# Fitting a minibinder to MmsB

Our target was 2-hydroxy-3-oxopropionate reductase, or MmsB, from Nitrososphaerota; the sequence may represent just one domain. The site comprised a largely hydrophobic set of strands, with flanking helices and loops.

Target sequence: MVKIGIIGTGMLGEAVCLHLLNSGYSVSVYNRTKSKTKNLEEKGADVAELPSVVAESSDLIITCVKDADAVKQVLFGQGGVVSGKHDDMTVADMSTINPNAAKEISKNFMTRE

Starting minibinder, 89 residues: MSLEELLEELKKIIADFFYKLAKKYDVKTVKFTTYILKGKNRDGKDYFVIVFKLELTTKDGKILEFEIRIYQKNKKSLSSPLNEFELSI

Structure prediction before any mutation:
């Protein structure tokens, strides 16, 4: 079964996490504001201290954060997703960003081989 | 797991999630569109973003849009076609 990580546990990210837990998935979660993971931990999610820790335990990483700058931070920043995984990395971003920002993120993601 | 297998699992997850959301909020239709954004990096290597776009129409005529962008290393072949579908509830 696919191991799923969720980065960002605001309203949408929490709803997705609860859906996945209720469907029987193993889910790791990270949120900048740790207290927003408390309900999900009680429901069986594993709380990670960094996005990189989510990446290490996940086949698929779902990001649901505020904007393009936040996406870049959780992916490429200190302790970010790319520092925790080598090759078979797939990120599904549910954040609201424009297509040009999405292309820049994809370009930066590939150059971190 | 192949990229295609992972994408099919993700499609199932997203479809199931939005189907339940659609029932909760009296959504009349869901349009699910898949497409690919492509480009080249400075080394001439291809990169791509797979996009799942969802358009939910409520019974009172409101339209809600969601977009899921899939970032992937360019080491795998992508053979999945673009598709669209519409669900009535």

At the outset, the binder's first helix lay against the target helix carrying L12, V16 and H19, while its third strand paired with the backbone of target V91 and D93. Every structure and outcome here was computed, with the interface judged from predictions rather than measurements. Each trial mutated the best binder so far, which we'll call the working design.

## 1. V49R/I68F/Y71G

Following V49R/I68F/Y71G, predicted affinity fell far below that of the start. Binder Y71 had nestled among target V91, I105 and F109, and binder I68 against target A92 and M94. The mutant could not be placed reliably. Removing a ring and adding a charge nearby may both have hurt.

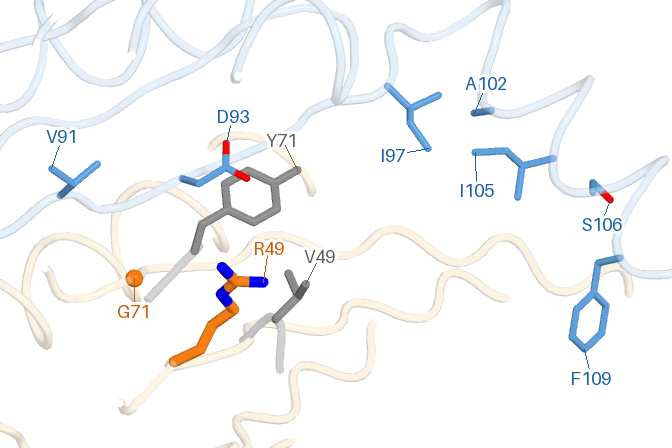
Y71G and V49R near target V91, S106 and F109, with old side chains gray, new ones orange and target residues blue. These views use one predicted model apiece and draw its polar contacts as dashes; the text follows the consensus of the predictions, so the two can differ.

## 2. M1I/L6V/R69Y

With M1I/L6V/R69Y, predicted binding held about steady. Binder position 69 gave up its salt bridge to target D93 but kept the backbone pairing, and the tyrosine lay against target I97, P99 and A102. Binder V6 still reached target T90. New packing perhaps offset the lost charge pair, and we kept the starting design.

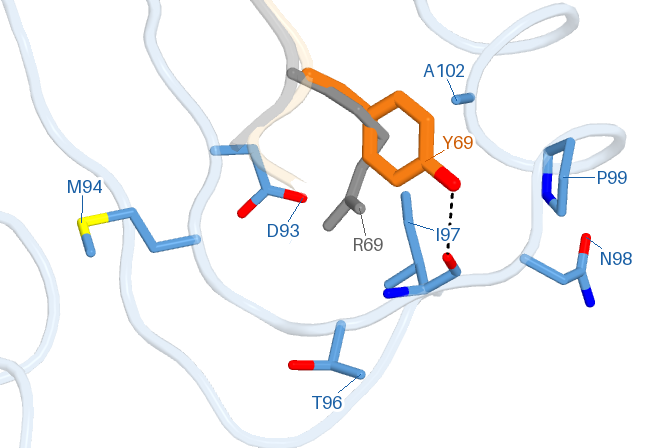
R69Y beside target D93, I97, P99 and A102.

## 3. L37E/Q72P/K73A

The computed verdict on L37E/Q72P/K73A was improved binding. Proline cost binder position 72 its hydrogen bond to target T90. However, position 73 left target F109 and made backbone hydrogen bonds with target M89 and T90, while binder R42 gained contact with target K107 and T111. Binder E37 only grazed the surface, so a better-seated loop seemed a plausible explanation. All three mutations entered the working design.

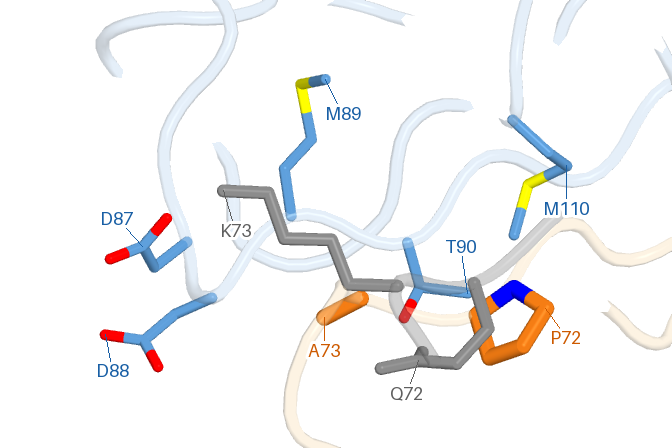
K73A and Q72P near target D88, M89 and T90, with the old binder overlaid on the new pose.

## 4. F18L/E67L/R69A

Relative to the new working design, predicted affinity decreased after F18L/E67L/R69A. Binder L18 lost the phenylalanine's contact with target M94. Binder A69 preserved the strand pairing, but lacked arginine's contact with target A102 and hydrogen bond to S106. Since tyrosine had been tolerated, this position may need reach more than charge.

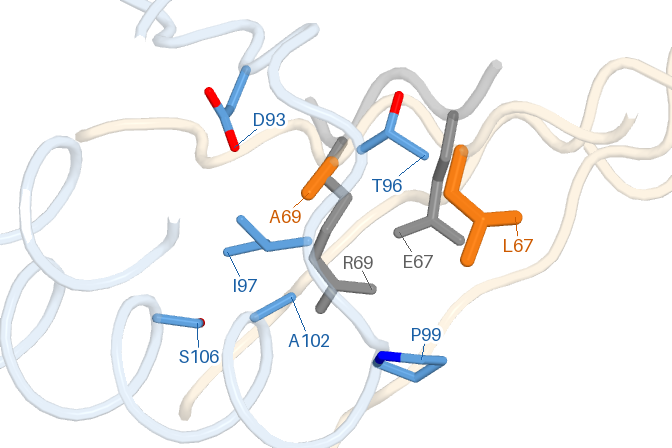
R69A and E67L beside target D93, T96, A102 and S106.

## 5. I13L/F17R/K40P

With I13L/F17R/K40P, modelled binding weakened sharply. Binder F17 had covered target L12, A15, V16 and H19; arginine retained only A15. Binder position 13 moved from target L20 and Y25 to V16 and H19. A charged group probably suited this greasy face poorly, and proline may also have disturbed the binder's first strand.

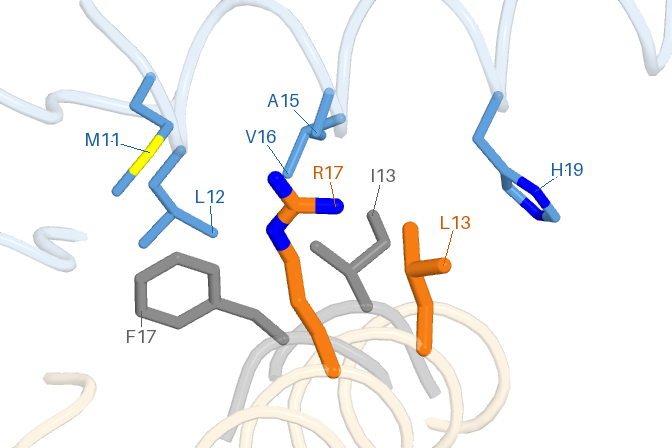
F17R and I13L near target L12, A15, V16 and H19, with the old binder overlaid on the new pose.

## 6. L10T/F17S/E67A

For L10T/F17S/E67A, the predicted verdict was worse binding. Binder S17 reached only target V16, and position 67 lost its backbone hydrogen bond to target T96. Small, polar serine offers little surface to bury, again suggesting that the ring at 17 mattered.

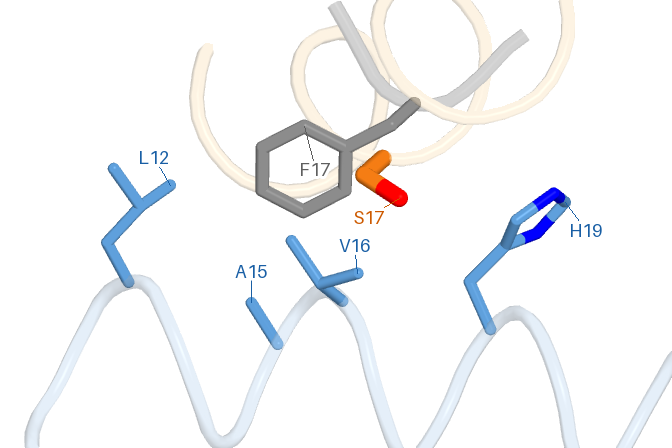
F17S facing target L12, A15, V16 and H19.

## 7. R42K/Y47A/Y71W

Computed affinity decreased following R42K/Y47A/Y71W. Binder Y47 had rested along target S106, K107 and M110, whereas alanine merely brushed M110. Binder W71 reached additional residues, including target L75, but lost the hydrogen bond to target S106, and the binder shifted. The larger ring apparently could not compensate.

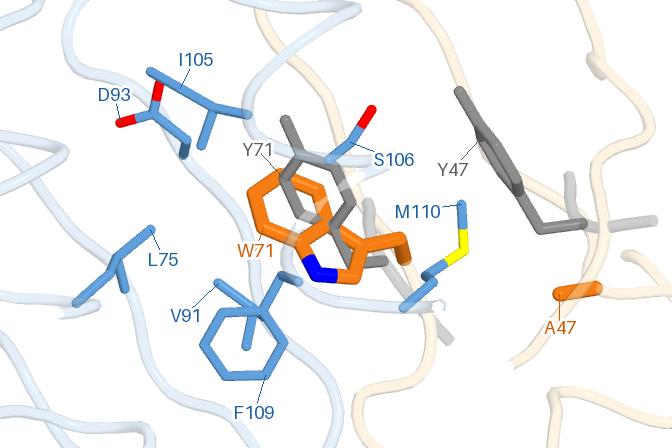
Y71W and Y47A among target L75, V91, S106 and M110.

## 8. F18S/Y71R/K76R

With F18S/Y71R/K76R, predicted binding weakened greatly. Binder R71 formed a salt bridge with target D93 but abandoned tyrosine's packing against target V91, F109 and M110. Binder position 18 let go of target M94, and the pose moved. A charge pair seemed a poor exchange for that nonpolar contact.

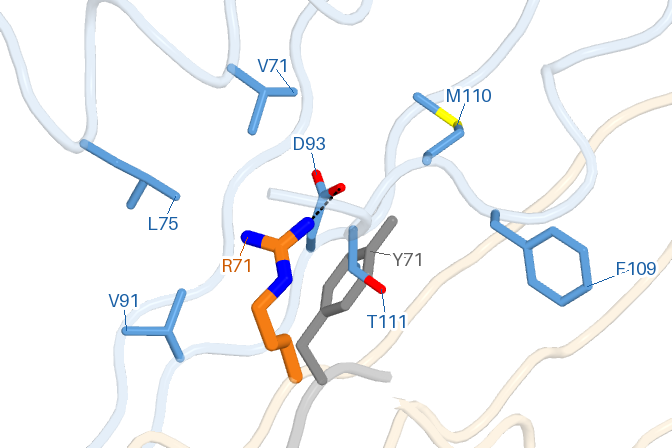
Y71R near target V91, D93, F109 and M110.

## 9. L6F/I13E/F17Y

The modelled verdict on L6F/I13E/F17Y was much worse binding. In a shifted pose, binder E13 hydrogen-bonded to target H19 instead of covering L20 and Y25, while binder Y17 slid toward target M11. Glutamate is costly to strip of water, and may have drawn the helix out of its hydrophobic seat.

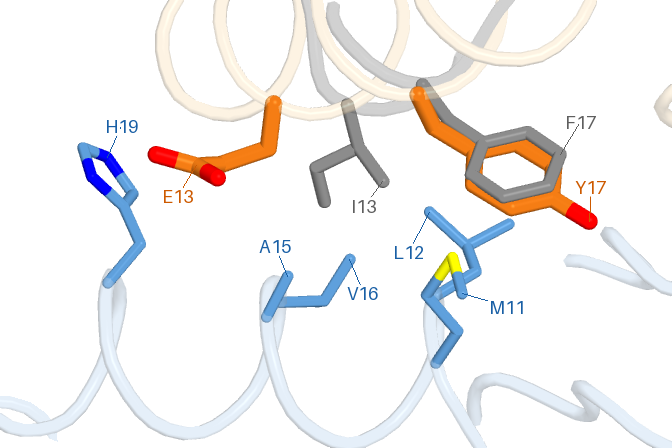
I13E and F17Y near target M11, L12 and H19, with the old binder overlaid on the new pose.

## 10. E37K/P72H/N74D

Predicted affinity dropped steeply after E37K/P72H/N74D. Binder H72 gained hydrogen bonds to target M89 and T90, but binder D74 sat near the similarly negative target D88, and binder K37 made no lasting contact. The pose changed, possibly through repulsion or the loss of proline's stiffness.

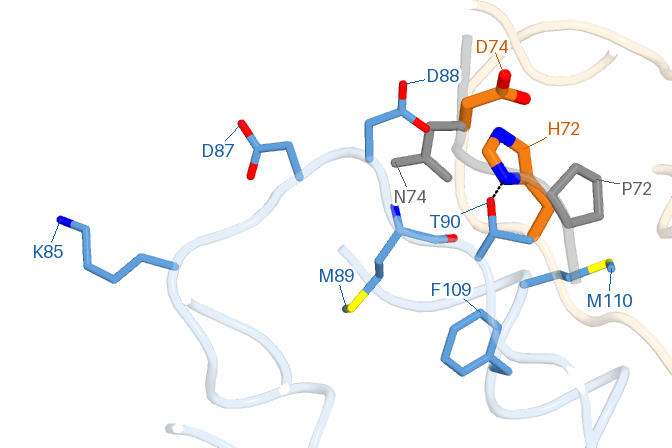
P72H and N74D beside target D88, M89 and T90.

## 11. D16E/K20N/G39V

With D16E/K20N/G39V, computed binding weakened. Binder positions 16 and 20 both loosened their contact with target H19. Binder V39 now met target S106 and K107, but binder N41 and R42 lost hydrogen bonds to target M110 and T111, respectively. Adding bulk where glycine had left room may have displaced these neighbours.

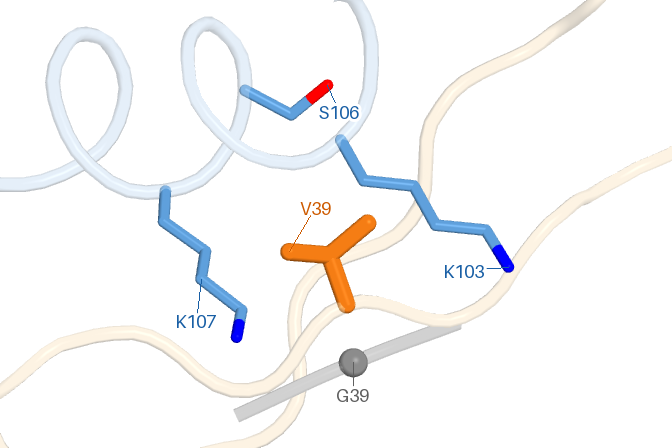
G39V facing target K103, S106 and K107.

## 12. D43Q/Y47K/I68Y

For D43Q/Y47K/I68Y, the verdict was far worse predicted binding. Binder K47 lost tyrosine's contacts with target S106 and K107 and approached the positive target K85. Binder Y68 kept target M94 but lost A92, and the pose shifted. Lost packing and repulsion probably outweighed a new hydrogen bond from binder Q43 to target E113.

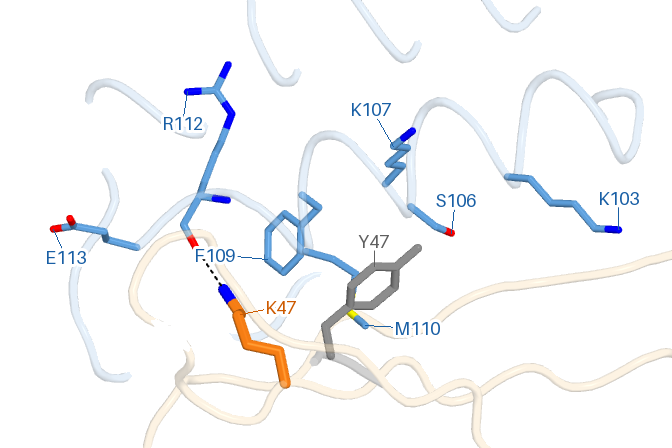
Y47K near target S106, K107, M110 and R112.

## 13. F18V/E37A/E65D

Modelled affinity decreased greatly following F18V/E37A/E65D. Binder V18 fell short of target M94, and binder F17 lost target A15 and H19. Positions 37 and 65 had hardly engaged the target. The ring at 18 may have helped seat the helix, though the contacts did not fully explain so large a drop.

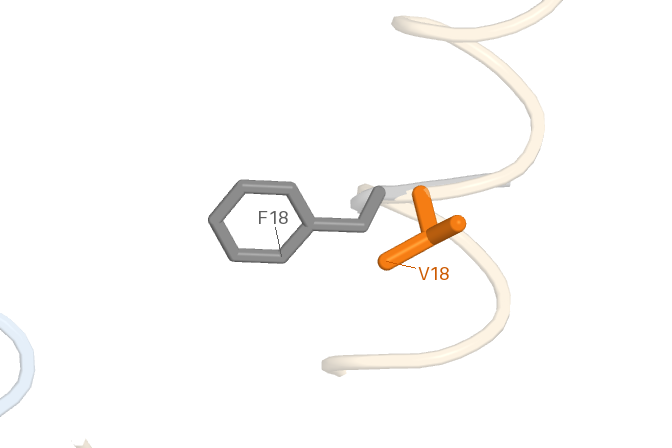
F18V, with the old binder overlaid on the new pose and no target residue near enough to draw.

## 14. I13F/I14F/S77K

With I13F/I14F/S77K, predicted binding improved. Binder F13 spread over target A15, V16 and H19 in place of L20 and Y25, while binder F14 kept target M94 and added L12. Binder L6 picked up target I4 and Y25, though binder E9 lost its hydrogen bond to that tyrosine. Because binder K77 made no stable contact, broader hydrophobic coverage by the rings was the likelier explanation. The working design took on all three mutations.

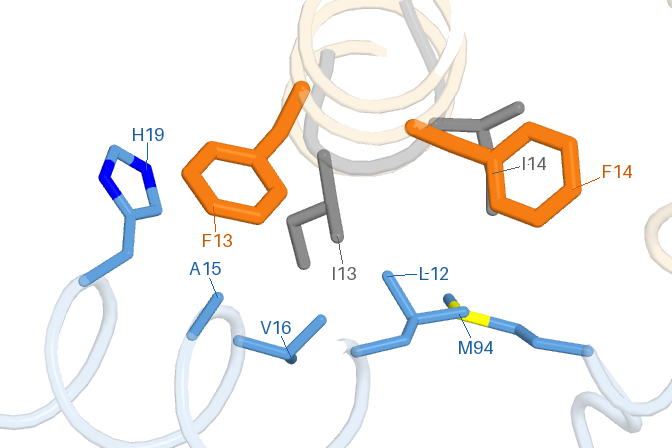
I13F and I14F near target L12, V16, H19 and M94, with the old binder overlaid on the new pose.

## 15. K45E/E67A/Y71R

The computed verdict on K45E/E67A/Y71R was worse binding. Binder E45 gained a salt bridge to target R112, and this time binder R71 retained much of tyrosine's packing and the hydrogen bond to target S106. Still, it lost packing against target V91, and binder position 67 lost its backbone bond to target T96. Partly burying arginine's charge may have added a cost.

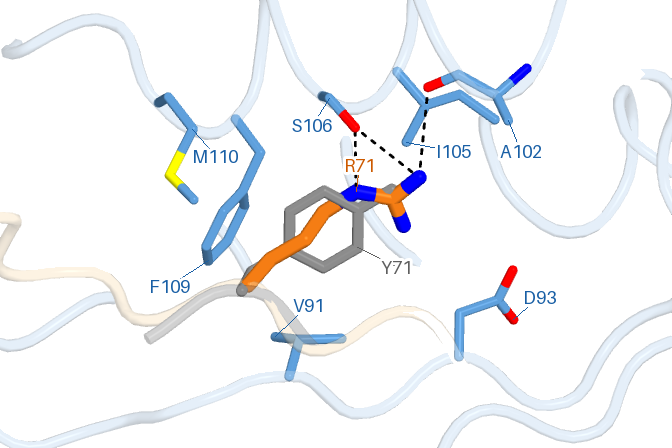
Y71R among target V91, A102, S106 and F109.

## 16. R42H/A73F/K75W

Against the working design, predicted affinity declined with R42H/A73F/K75W. Binder R42 had engaged target K107, N108 and T111; histidine held none of them. Binder F73 found target K85 and F109, but binder N74 lost its backbone pairing with target D87. The added aromatic surface apparently did not repay those losses.

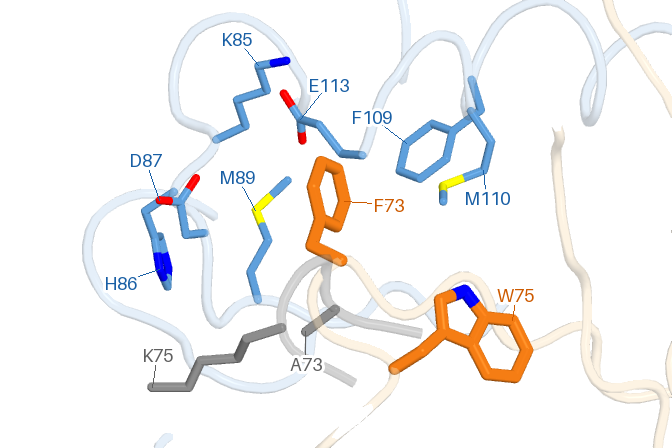
A73F and K75W near target K85, D87, M89 and F109.

## 17. G39F/R42N/Y71R

With G39F/R42N/Y71R, modelled binding weakened severely. No trustworthy placement emerged, so we had no new contacts to read. The mutations removed two well-connected binder side chains, R42 and Y71, and put a ring where there had been only glycine; any of these could have contributed.

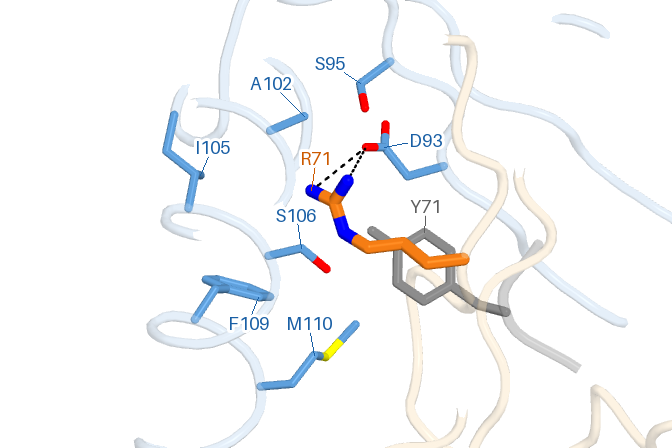
Y71R with target D93, I105, S106 and F109.

## 18. F13L/G39V/Y71F

For F13L/G39V/Y71F, the predicted verdict was much worse binding. Binder L13 retained only target H19. Binder F71 preserved the ring's packing but, lacking a hydroxyl, lost the hydrogen bond to target S106. As in trial 11, valine at 39 came with lost contacts at binder N41 and R42, so we could not blame the hydroxyl alone.

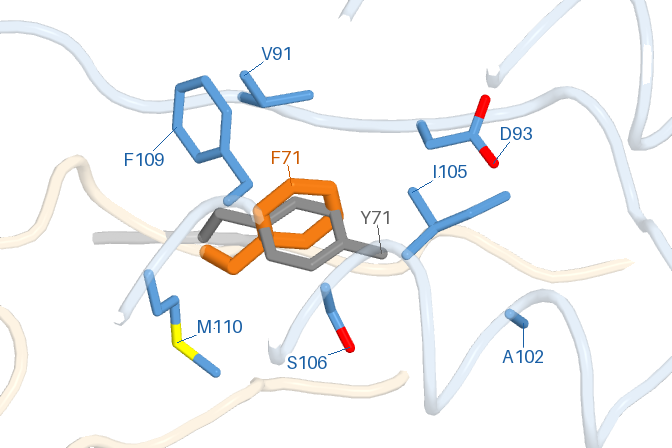
Y71F among target V91, S106, F109 and M110.

## What this target wants from a binder

The best design came from trial 14. It carried I13F/I14F/L37E/Q72P/K73A/S77K and was predicted to bind far better than the start, with a confidently modelled interface.

Final sequence: MSLEELLEELKKFFADFFYKLAKKYDVKTVKFTTYIEKGKNRDGKDYFVIVFKLELTTKDGKILEFEIRIYPANKKKLSSPLNEFELSI

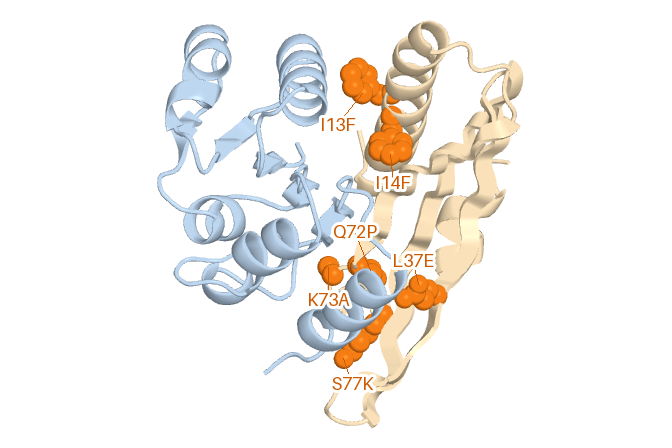
The final complex, with the target pale blue, the binder pale orange and side chains changed from the start as orange spheres.

Because mutations always came in groups, preferences at single positions remained inferences. On the binder's first helix, the predictions favored a broad hydrophobic face: phenylalanines at 13, 14, 17 and 18 over the target's M11-to-H19 stretch and M94, with leucines at 3, 6, 7 and 10 around target I4, L20, L60 and I62.

On the binder's third strand, they favored backbone pairing with target V91 and D93, a large side chain such as arginine or tyrosine at 69, and tyrosine at 71, whose ring met target F109 and M110 while its hydroxyl could bond to S106. Binder P72 and A73 suited the following loop, while binder N41, R42 and Y47 held the target's S106-to-T111 segment.

The predictions disfavored smaller or charged replacements on the aromatic helix face, bulk at binder G39, a negative charge beside target D88, and giving up binder R42, Y47 or Y71. New salt bridges did not rescue designs that had surrendered packing.